Nanobody design against the bacitracin export ATP-binding protein BceA from Clostridium

Target sequence: MEILSTEDIIKVYEWNLEVNPTNVLNGINLSIESGEFTAIMGQSGSGKTTLLNILSGIDKPTSGTVKIMNQYITSLDKTERSIFRRENLGIIFQNFNLLDNITLAENAALPLIFKGISTEKINEKIKEYFTFFNIYNIRNKYPYNVSVGEQQRVTACRALINDPCIILADEPTSSIDPNTSKKFMKYLQKINEQKRATILMATHDIYAASCCSRVIFIKSGRIFADIYTKGDQHTFFNRILDTLAVISGE

Starting nanobody, numbered sequentially along the chain: EVQLQASGGGLVQAGGSLRLSCAASGRTSSNYINAWFRQAPGKEREFVTAIIELLGVTSYTDSVKGRFTISRDNAKNTVYLEMNSLKPEDTAVYYCATDPFLDLGFLGNPQAYDYWGQGTQVTVSS

Predicted starting complex, target first:
Amino acid sequence: MEILSTEDIIKVYEWNLEVNPTNVLNGINLSIESGEFTAIMGQSGSGKTTLLNILSGIDKPTSGTVKIMNQYITSLDKTERSIFRRENLGIIFQNFNLLDNITLAENAALPLIFKGISTEKINEKIKEYFTFFNIYNIRNKYPYNVSVGEQQRVTACRALINDPCIILADEPTSSIDPNTSKKFMKYLQKINEQKRATILMATHDIYAASCCSRVIFIKSGRIFADIYTKGDQHTFFNRILDTLAVISGE
Amino acid sequence: EVQLQASGGGLVQAGGSLRLSCAASGRTSSNYINAWFRQAPGKEREFVTAIIELLGVTSYTDSVKGRFTISRDNAKNTVYLEMNSLKPEDTAVYYCATDPFLDLGFLGNPQAYDYWGQGTQVTVSS
């Protein structure tokens, strides 16, 4: 079942149109199925973050459409897009944006608190997700009392707690060391496999991408390649490496 | 509909203090997030601080922690920014912003806020 699709997404910043207009995205057509774990890869300036901003509804394309859960979010006004994001999307960011003066559990619960969900139900959801991410024992600590890897897992729980139809992750491992990054990716694989979470992740990290089942490569605002795992992560890692070498030689 | 009026900027010597105000009108009885952003000449608008009305909880960028304090007066529908121990690098146009439906993952992203005040200039001299 298709959860998210785009049709001919173009994004232009009209910095100097009379001479050399700059197209950040140049006709993006993609489709994400329910339960997919997909990476978007490309070098800096390729359009990865711009694409995620458009898919989240935080930014609008110059032309083209985005459809999520059979709704054209590109036709919604700004308030409607904000409500749509809150109700349907989970977002994991490169920075954590945890509030230092409330606990880890309270940070993760913010989406439910804003909806007025009962304390009893919030506690059930916190127990479920914090246990899944192996952080339940620290739920009452503050962000400054725990490791960076534990903080990142809290941000993942915050993104998941409202049971979104899709998780959008923007460089979720770029601010953490390689060993912590590997542990975090195992949790994302686990949530995708066991809870069938749909995840779309922008990354430049080849290991992180190899943990996904599909990688979409973007070069100069266009999809350059779109590859799927055959099940073996080591083989997939090498295919990703080979594809990036082709992109670099062009 | 929602209108924000920022005020209180000015010229101050390094180490000095200022208090900025952001008065709001036209707001519904929704749960709002109120933020201050700043923009130095030639730089992008950057997040400074926010207060989440429902919880009274605050967030600060690292460079202002311990020096700046955000607060809200519910009766006056006004958000304040107390700026202490000001440094020349704090020189910028300061903007207040608010949003009733902001996802906290976008707290520091200016594109996420629907409503903006006009800026107020803060200049910190050596």
């Amino acid at each position: 079942m298709e959860i998210l699709s785009t049709e001919d997404i173009i994004k232009v910043y009209e910095w100097n149109l009379e001479v050399n207009p700059t197209n950040v995205l140049n006709g993006i057509n993609l489709s994400i199925e329910s339960g997919e774990f997909t990476a978007i890869m490309g070098q800096s300036g390729s359009g990865k973050t711009t694409l995620l901003n458009i898919l989240s509804g935080i930014d609008k394309p110059t032309s083209g459409t985005v459809k999520i859960m059979n709704q054209y979010i590109t036709s919604l006004d700004k308030t409607e897009r904000s409500i749509f994001r809150r109700e349907n999307l989970g977002i994991i960011f490169q920075n954590f944006n945890l509030l230092d003066n409330i606990t880890l559990a309270e940070n993760a619960a913010l989406p439910l608190i804003f909806k007025g969900i009962s304390t009893e139900k919030i506690n059930e959801k916190i127990k479920e997700y914090f246990t899944f991410f192996n952080i339940y024992n620290i739920r009452n600590k503050y962000p400054y009392n725990v490791s960076v890897g534990e903080q990142q897992r809290v941000t993942a729980c915050r993104a998941l707690i409202n049971d979104p139809c899709i998780i959008l992750a923007d460089e979720p491992t770029s601010s953490i060391d390689p060993n912590t990054s590997k542990k975090f990716m195992k949790y994302l694989q686990k949530i995708n496999e066991q809870k069938r979470a749909t995840i779309l992740m922008a990354t430049h990290d080849i290991y992180a991408a190899s943990c996904c089942s599909r990688v979409i490569f973007i070069k100069s605002g266009r999809i350059f390649a779109d590859i799927y795992t055959k099940g073996d992560q080591h083989t997939f890692f090498n295919r990703i490496l080979d594809t990036l070498a082709v992109i670099s030689g062009e | 509909e929602v209108q924000l009026q920022a005020s209180g900027g000015g010229l101050v010597q390094a180490g000095g203090s200022l208090r900025l105000s952001c008065a709001a009108s036209g707001r519904t009885s929704s749960n709002y997030i109120n933020a201050w952003f700043r923009q130095a000449p030639g730089k992008e608008r950057e997040f400074v601080t926010a207060i989440i009305e429902l919880l009274g909880v605050t967030s600060y960028t690292d460079s202002v922690k311990g020096r700046f304090t955000i607060s809200r007066d519910n009766a006056k529908n006004t958000v304040y920014l107390e700026m202490n121990s000001l440094k020349p690098e704090d020189t910028a146009v300061y903007y207040c912003a608010t949003d009733p439906f902001l996802d906290l993952g976008f707290l520091g992203n200016p594109q996420a806020y629907d409503y903006w005040g006009q800026g107020t200039q803060v200049t910190v001299s050596s």

All structures and binding changes described here are computed predictions, not laboratory measurements.

Round 1. The mutations are N to S at position 31 (CDR1) and T to S at position 58 (CDR2). Computed binding is essentially unchanged, so the starting design stays. Neither residue at 31 steadily contacts the target. S58 hydrogen-bonds to target N101 as T58 does, now through backbone, suggesting that the threonine methyl matters little.

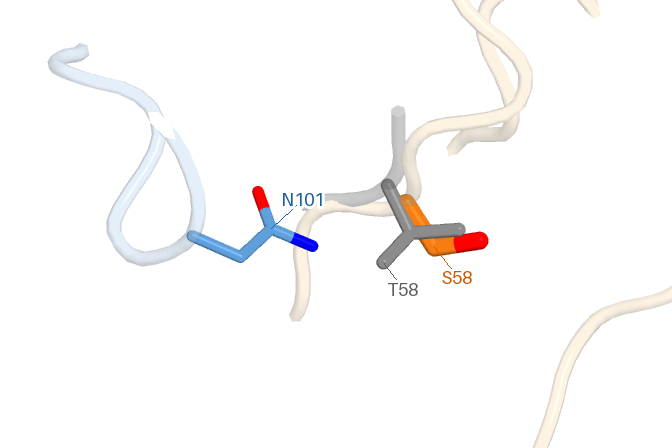
T to S at position 58 near target N101, with the old side chain gray, the new one orange and target residues blue. Dashes in these pictures mark polar contacts in a single prediction; a bond that most other predictions lack is treated as absent in the text.

Round 2. V to N at position 57 (CDR2) comes with A to L at position 112 (CDR3). The modelled interface deteriorates sharply, and both are dropped. Beforehand, V57 rests against target L99 and I102, and A112 against target I58; afterwards, the binder has no reliable placement. A polar amide may suit that greasy patch poorly, though the bulkier leucine could also be responsible.

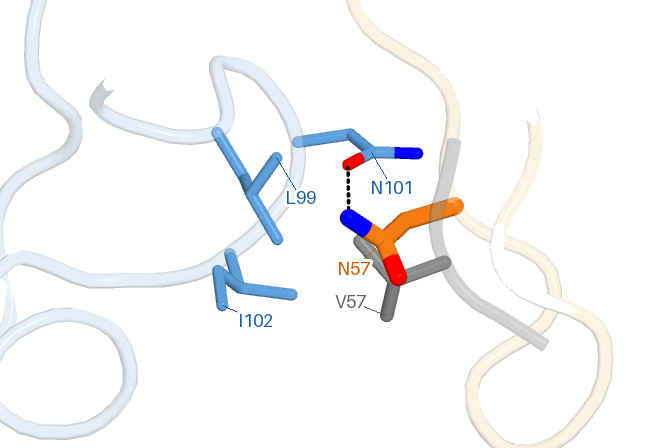
V to N at position 57, with target L99, N101 and I102.

Round 3. With I to V at position 52 (CDR2) and L to Y at position 104 (CDR3), computed binding holds level, and neither is kept. The shorter V52 loses touch with target L99 and F114, while Y104 meets target L110 and F114 as leucine does. New CDR2 hydrogen bonds to target L98 and D100 may offset the loss.

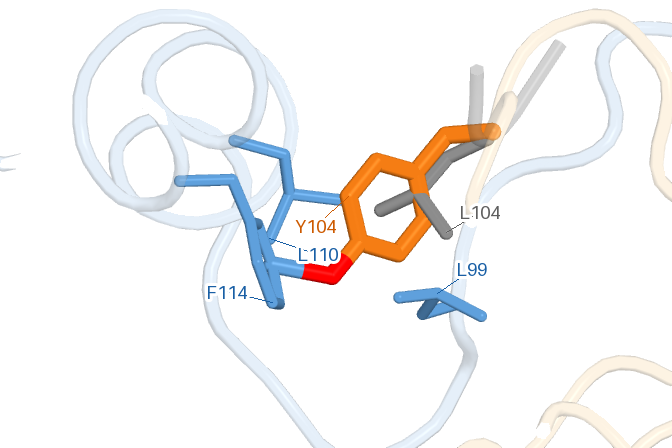
L to Y at position 104, with target L99, L110 and F114.

Round 4. CDR3 takes L to I at position 104 and F to Y at position 106. Computed binding goes up, making this the best design so far. I104 retains target L110 and F114 and also reaches R158. Y106 preserves the ring's contacts with target I58, R85, I91 and F93. Both conserve hydrophobic packing, and either could account for the gain.

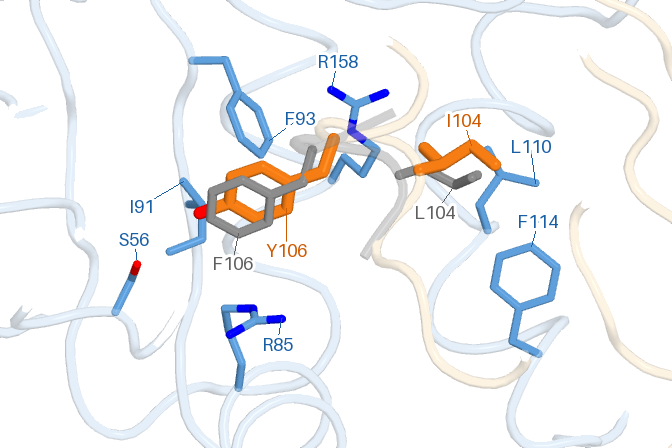
F to Y at position 106 and L to I at position 104, with target S56, R85, I91, F93, L110, F114 and R158.

Round 5. V to N at position 57 is paired with F to M at position 101 (CDR3). This variant underperforms badly in silico and is discarded. V57 against target I102 and F101 against target T79, I83 and R86 give way to an uncertain binding position. A second collapse with N57 casts suspicion on it, but losing the aromatic ring may contribute.

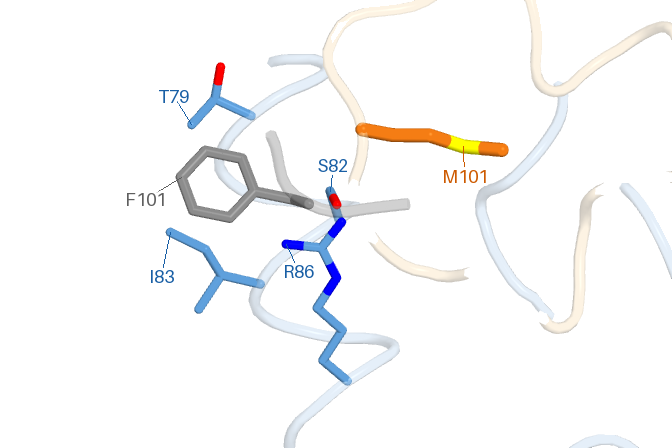
F to M at position 101, with target T79, S82, I83 and R86.

Round 6. The mutations are F to Y at position 101 and G to S at position 108, both in CDR3. The modelled interface improves, and both carry forward. Y101 stays against helical target residues T79 and I83, trading R86 for S82. Where glycine has no steady contact, S108 hydrogen-bonds to target N95 and N97. A small hydroxyl plausibly suits these loop amides, although its effect is not isolated.

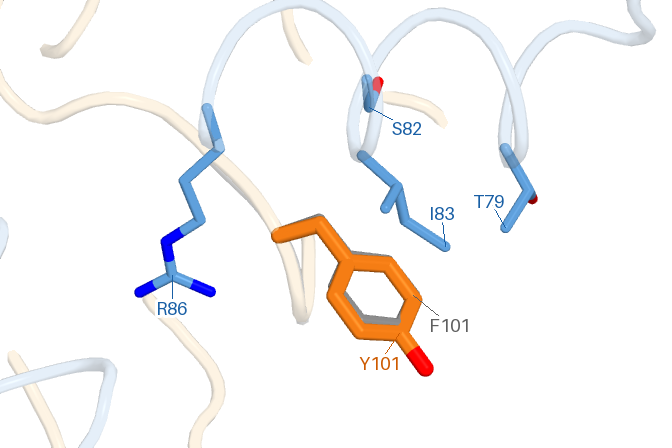
F to Y at position 101, with target T79, S82, I83 and R86.

Round 7. L to G at position 102 (CDR3) accompanies S to T at position 108. Computed binding goes down steeply, so neither stays. T108 loses the hydrogen bonds to target N95 and N97, perhaps because its methyl gets in the way. L102 only grazes target R86 and F114, and glycine just the latter, but glycine could also loosen the loop.

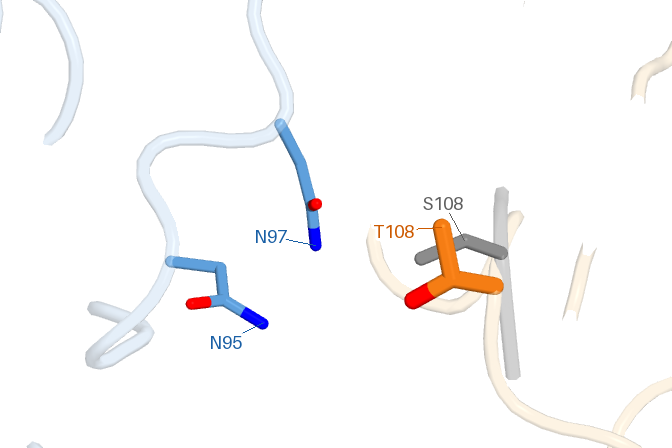
S to T at position 108, with target N95 and N97.

Round 8. After V to T at position 57 and G to T at position 105 (CDR3), the modelled interface deteriorates markedly, and both are set aside. T57 keeps target L99 but loses I102. T105 retains the backbone hydrogen bond to target N97 and adds contacts with I91 and R158, yet binder I52, L54 and Y101 all lose hydrophobic contacts. The added side chain may push the binder out of position.

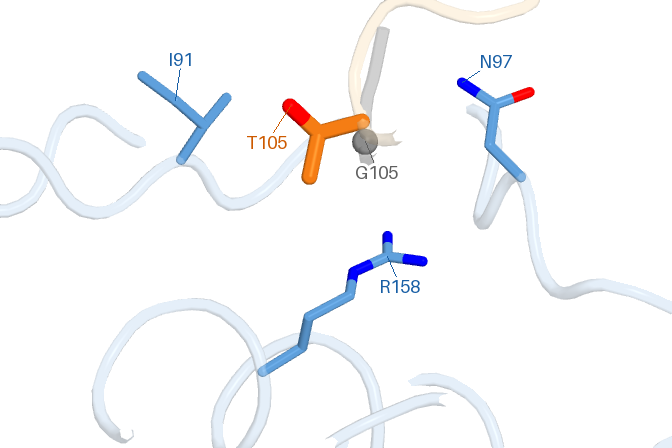
G to T at position 105, with target I91, N97 and R158.

Round 9. This round tries L to I at position 102 and Y to N at position 106. It falls far below the best design so far in silico and is not kept. I102 sits more firmly against target F114, but N106 retains only target I58, giving up R85, I91 and F93. A short amide probably cannot fill the space the ring occupies.

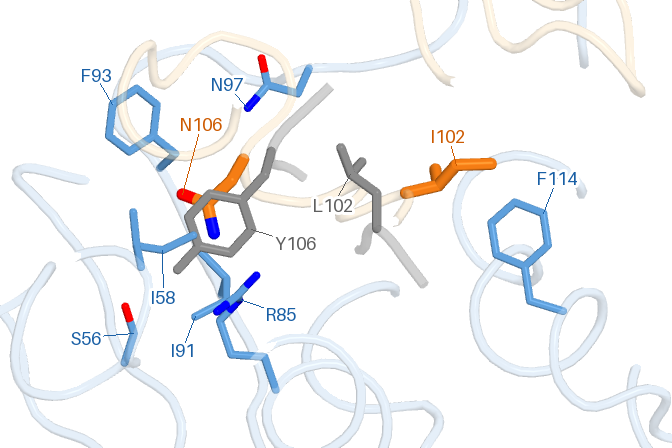
Y to N at position 106 and L to I at position 102, with target S56, I58, R85, I91, F93, N97 and F114.

Round 10. I to F at position 52 joins L to K at position 107 (CDR3). Computed binding goes down heavily, and both are dropped. K107 lies against target N97 like leucine and adds a hydrogen bond to it. F52 keeps target L99 but loses F114, as does binder I104, so the larger ring may disturb this hydrophobic cluster.

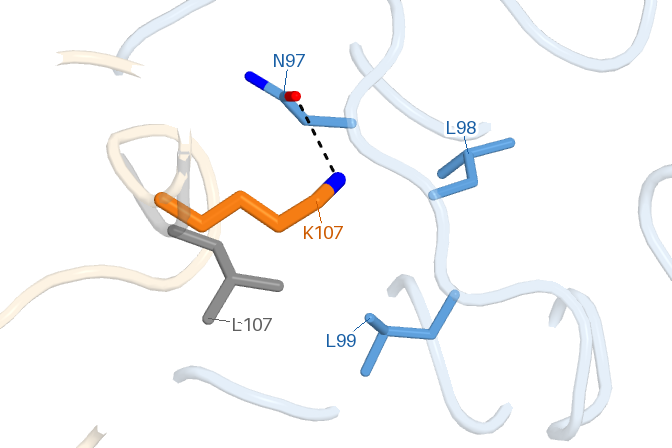
L to K at position 107, with target N97, L98 and L99.

Round 11. The mutations are I to M at position 33 (CDR1) and Y to F at position 113 (CDR3). The variant underperforms in silico, leaving the round 6 design in place. M33 loses a light touch on target F114, and F113 loses a backbone hydrogen bond to target K78. Since that bond does not use the tyrosine hydroxyl, the effect is presumably indirect.

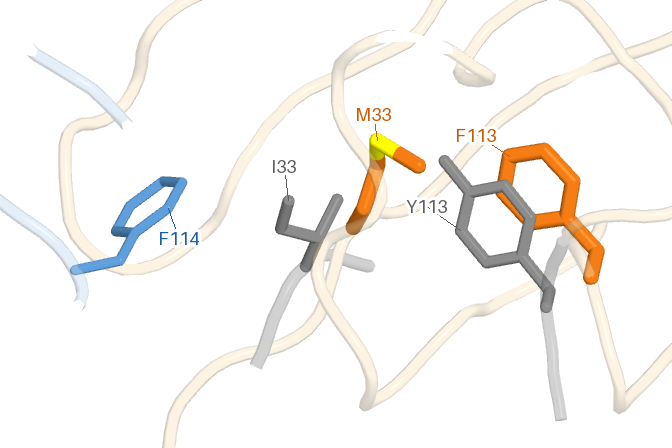
Y to F at position 113 and I to M at position 33, with target F114.

Round 12. With N to W at position 31 and Y to N at position 101, the modelled interface deteriorates greatly, and neither is retained. W31 presses on target F114, which asparagine only brushes, while binder I52 and L54 lose it. Binder N101 forms backbone hydrogen bonds with target S82 and R86 but abandons T79 and I83. Both competition for F114 and the missing ring are plausible causes.

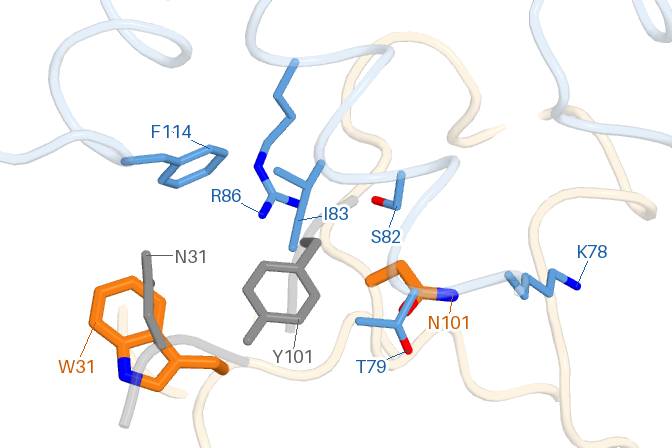
Y to N at position 101 and N to W at position 31, with target K78, T79, S82, I83, R86 and F114.

Round 13. V to A at position 57 is combined with D to N at position 103 (CDR3). Computed binding goes up, and this becomes the best design so far. A57 still reaches target L99 and I102, and neighboring binder G56 and T58 gain backbone hydrogen bonds to target N101 and D100. Whereas D103 makes only glancing contact, N103 nestles against target R85 and R86 and hydrogen-bonds to the backbone of R85 and L89. An amide can donate to backbone carbonyls and a carboxylate cannot, which may explain part of the gain.

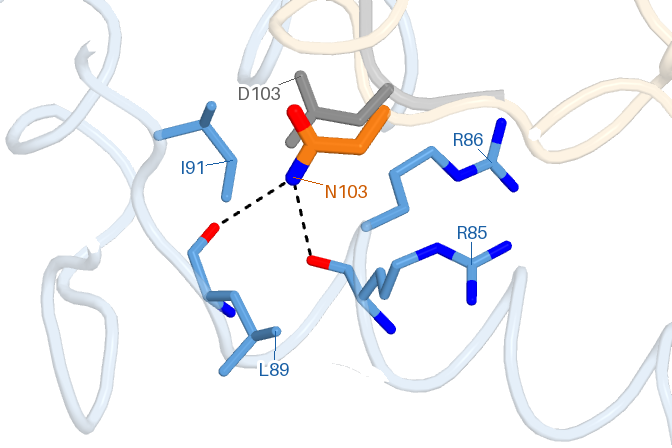
D to N at position 103, with target R85, R86, L89 and I91.

Round 14. CDR3 takes N to D at position 109 and D to S at position 114. Computed binding stays about the same, and neither is adopted. Both residues at 109 merely skim target I58. S114 has less contact with target K78 than aspartate does, perhaps balanced by binder Y113 regaining its backbone hydrogen bond there.

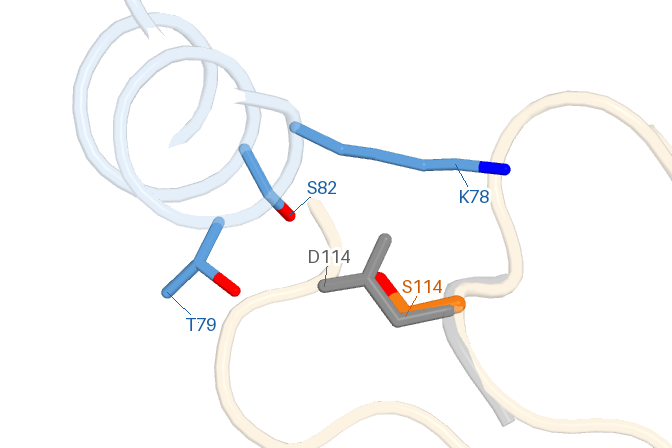
D to S at position 114, with target K78, T79 and S82.

The best design overall comes from round 13 and carries A57, Y101, N103, I104, Y106 and S108. It far outperforms the start in silico, with a confidently modelled interface.

Final sequence: EVQLQASGGGLVQAGGSLRLSCAASGRTSSNYINAWFRQAPGKEREFVTAIIELLGATSYTDSVKGRFTISRDNAKNTVYLEMNSLKPEDTAVYYCATDPYLNIGYLSNPQAYDYWGQGTQVTVSS

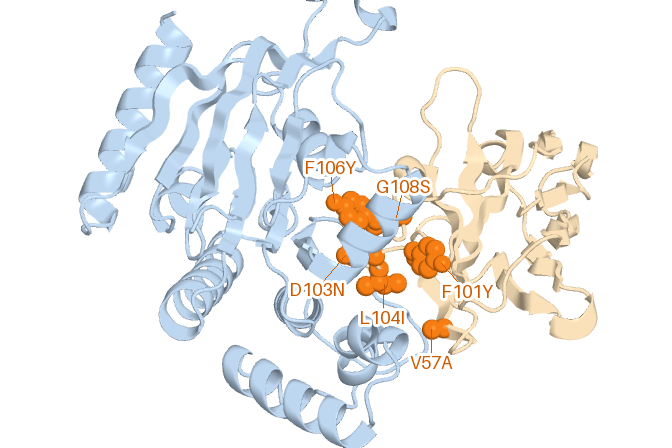
The final complex, with the target pale blue, the binder pale orange and side chains that differ from the start as orange spheres.

The predictions favor an interface carried by CDR3 and CDR2, with the caveat that every mutation was tested in a pair. They favor aromatic rings at binder 101, against the target's T79 to I83 helix, and at 106, against target I58, R85, I91 and F93, where the final tyrosine also hydrogen-bonds to S56. Isoleucines at binder 52 and 104 suit the hydrophobic surface around target L99, L110 and F114, alongside a small nonpolar residue at 57. The preferred polar contacts are an amide at binder 103 for the target backbone, serine at 108 for target N95 and N97, and a salt bridge from framework K65 to target D100.

The predictions argue against polar residues at 57, loss of either ring, and extra bulk at 52, 105 or 108. New contacts appear to help little when they come at the expense of established hydrophobic packing.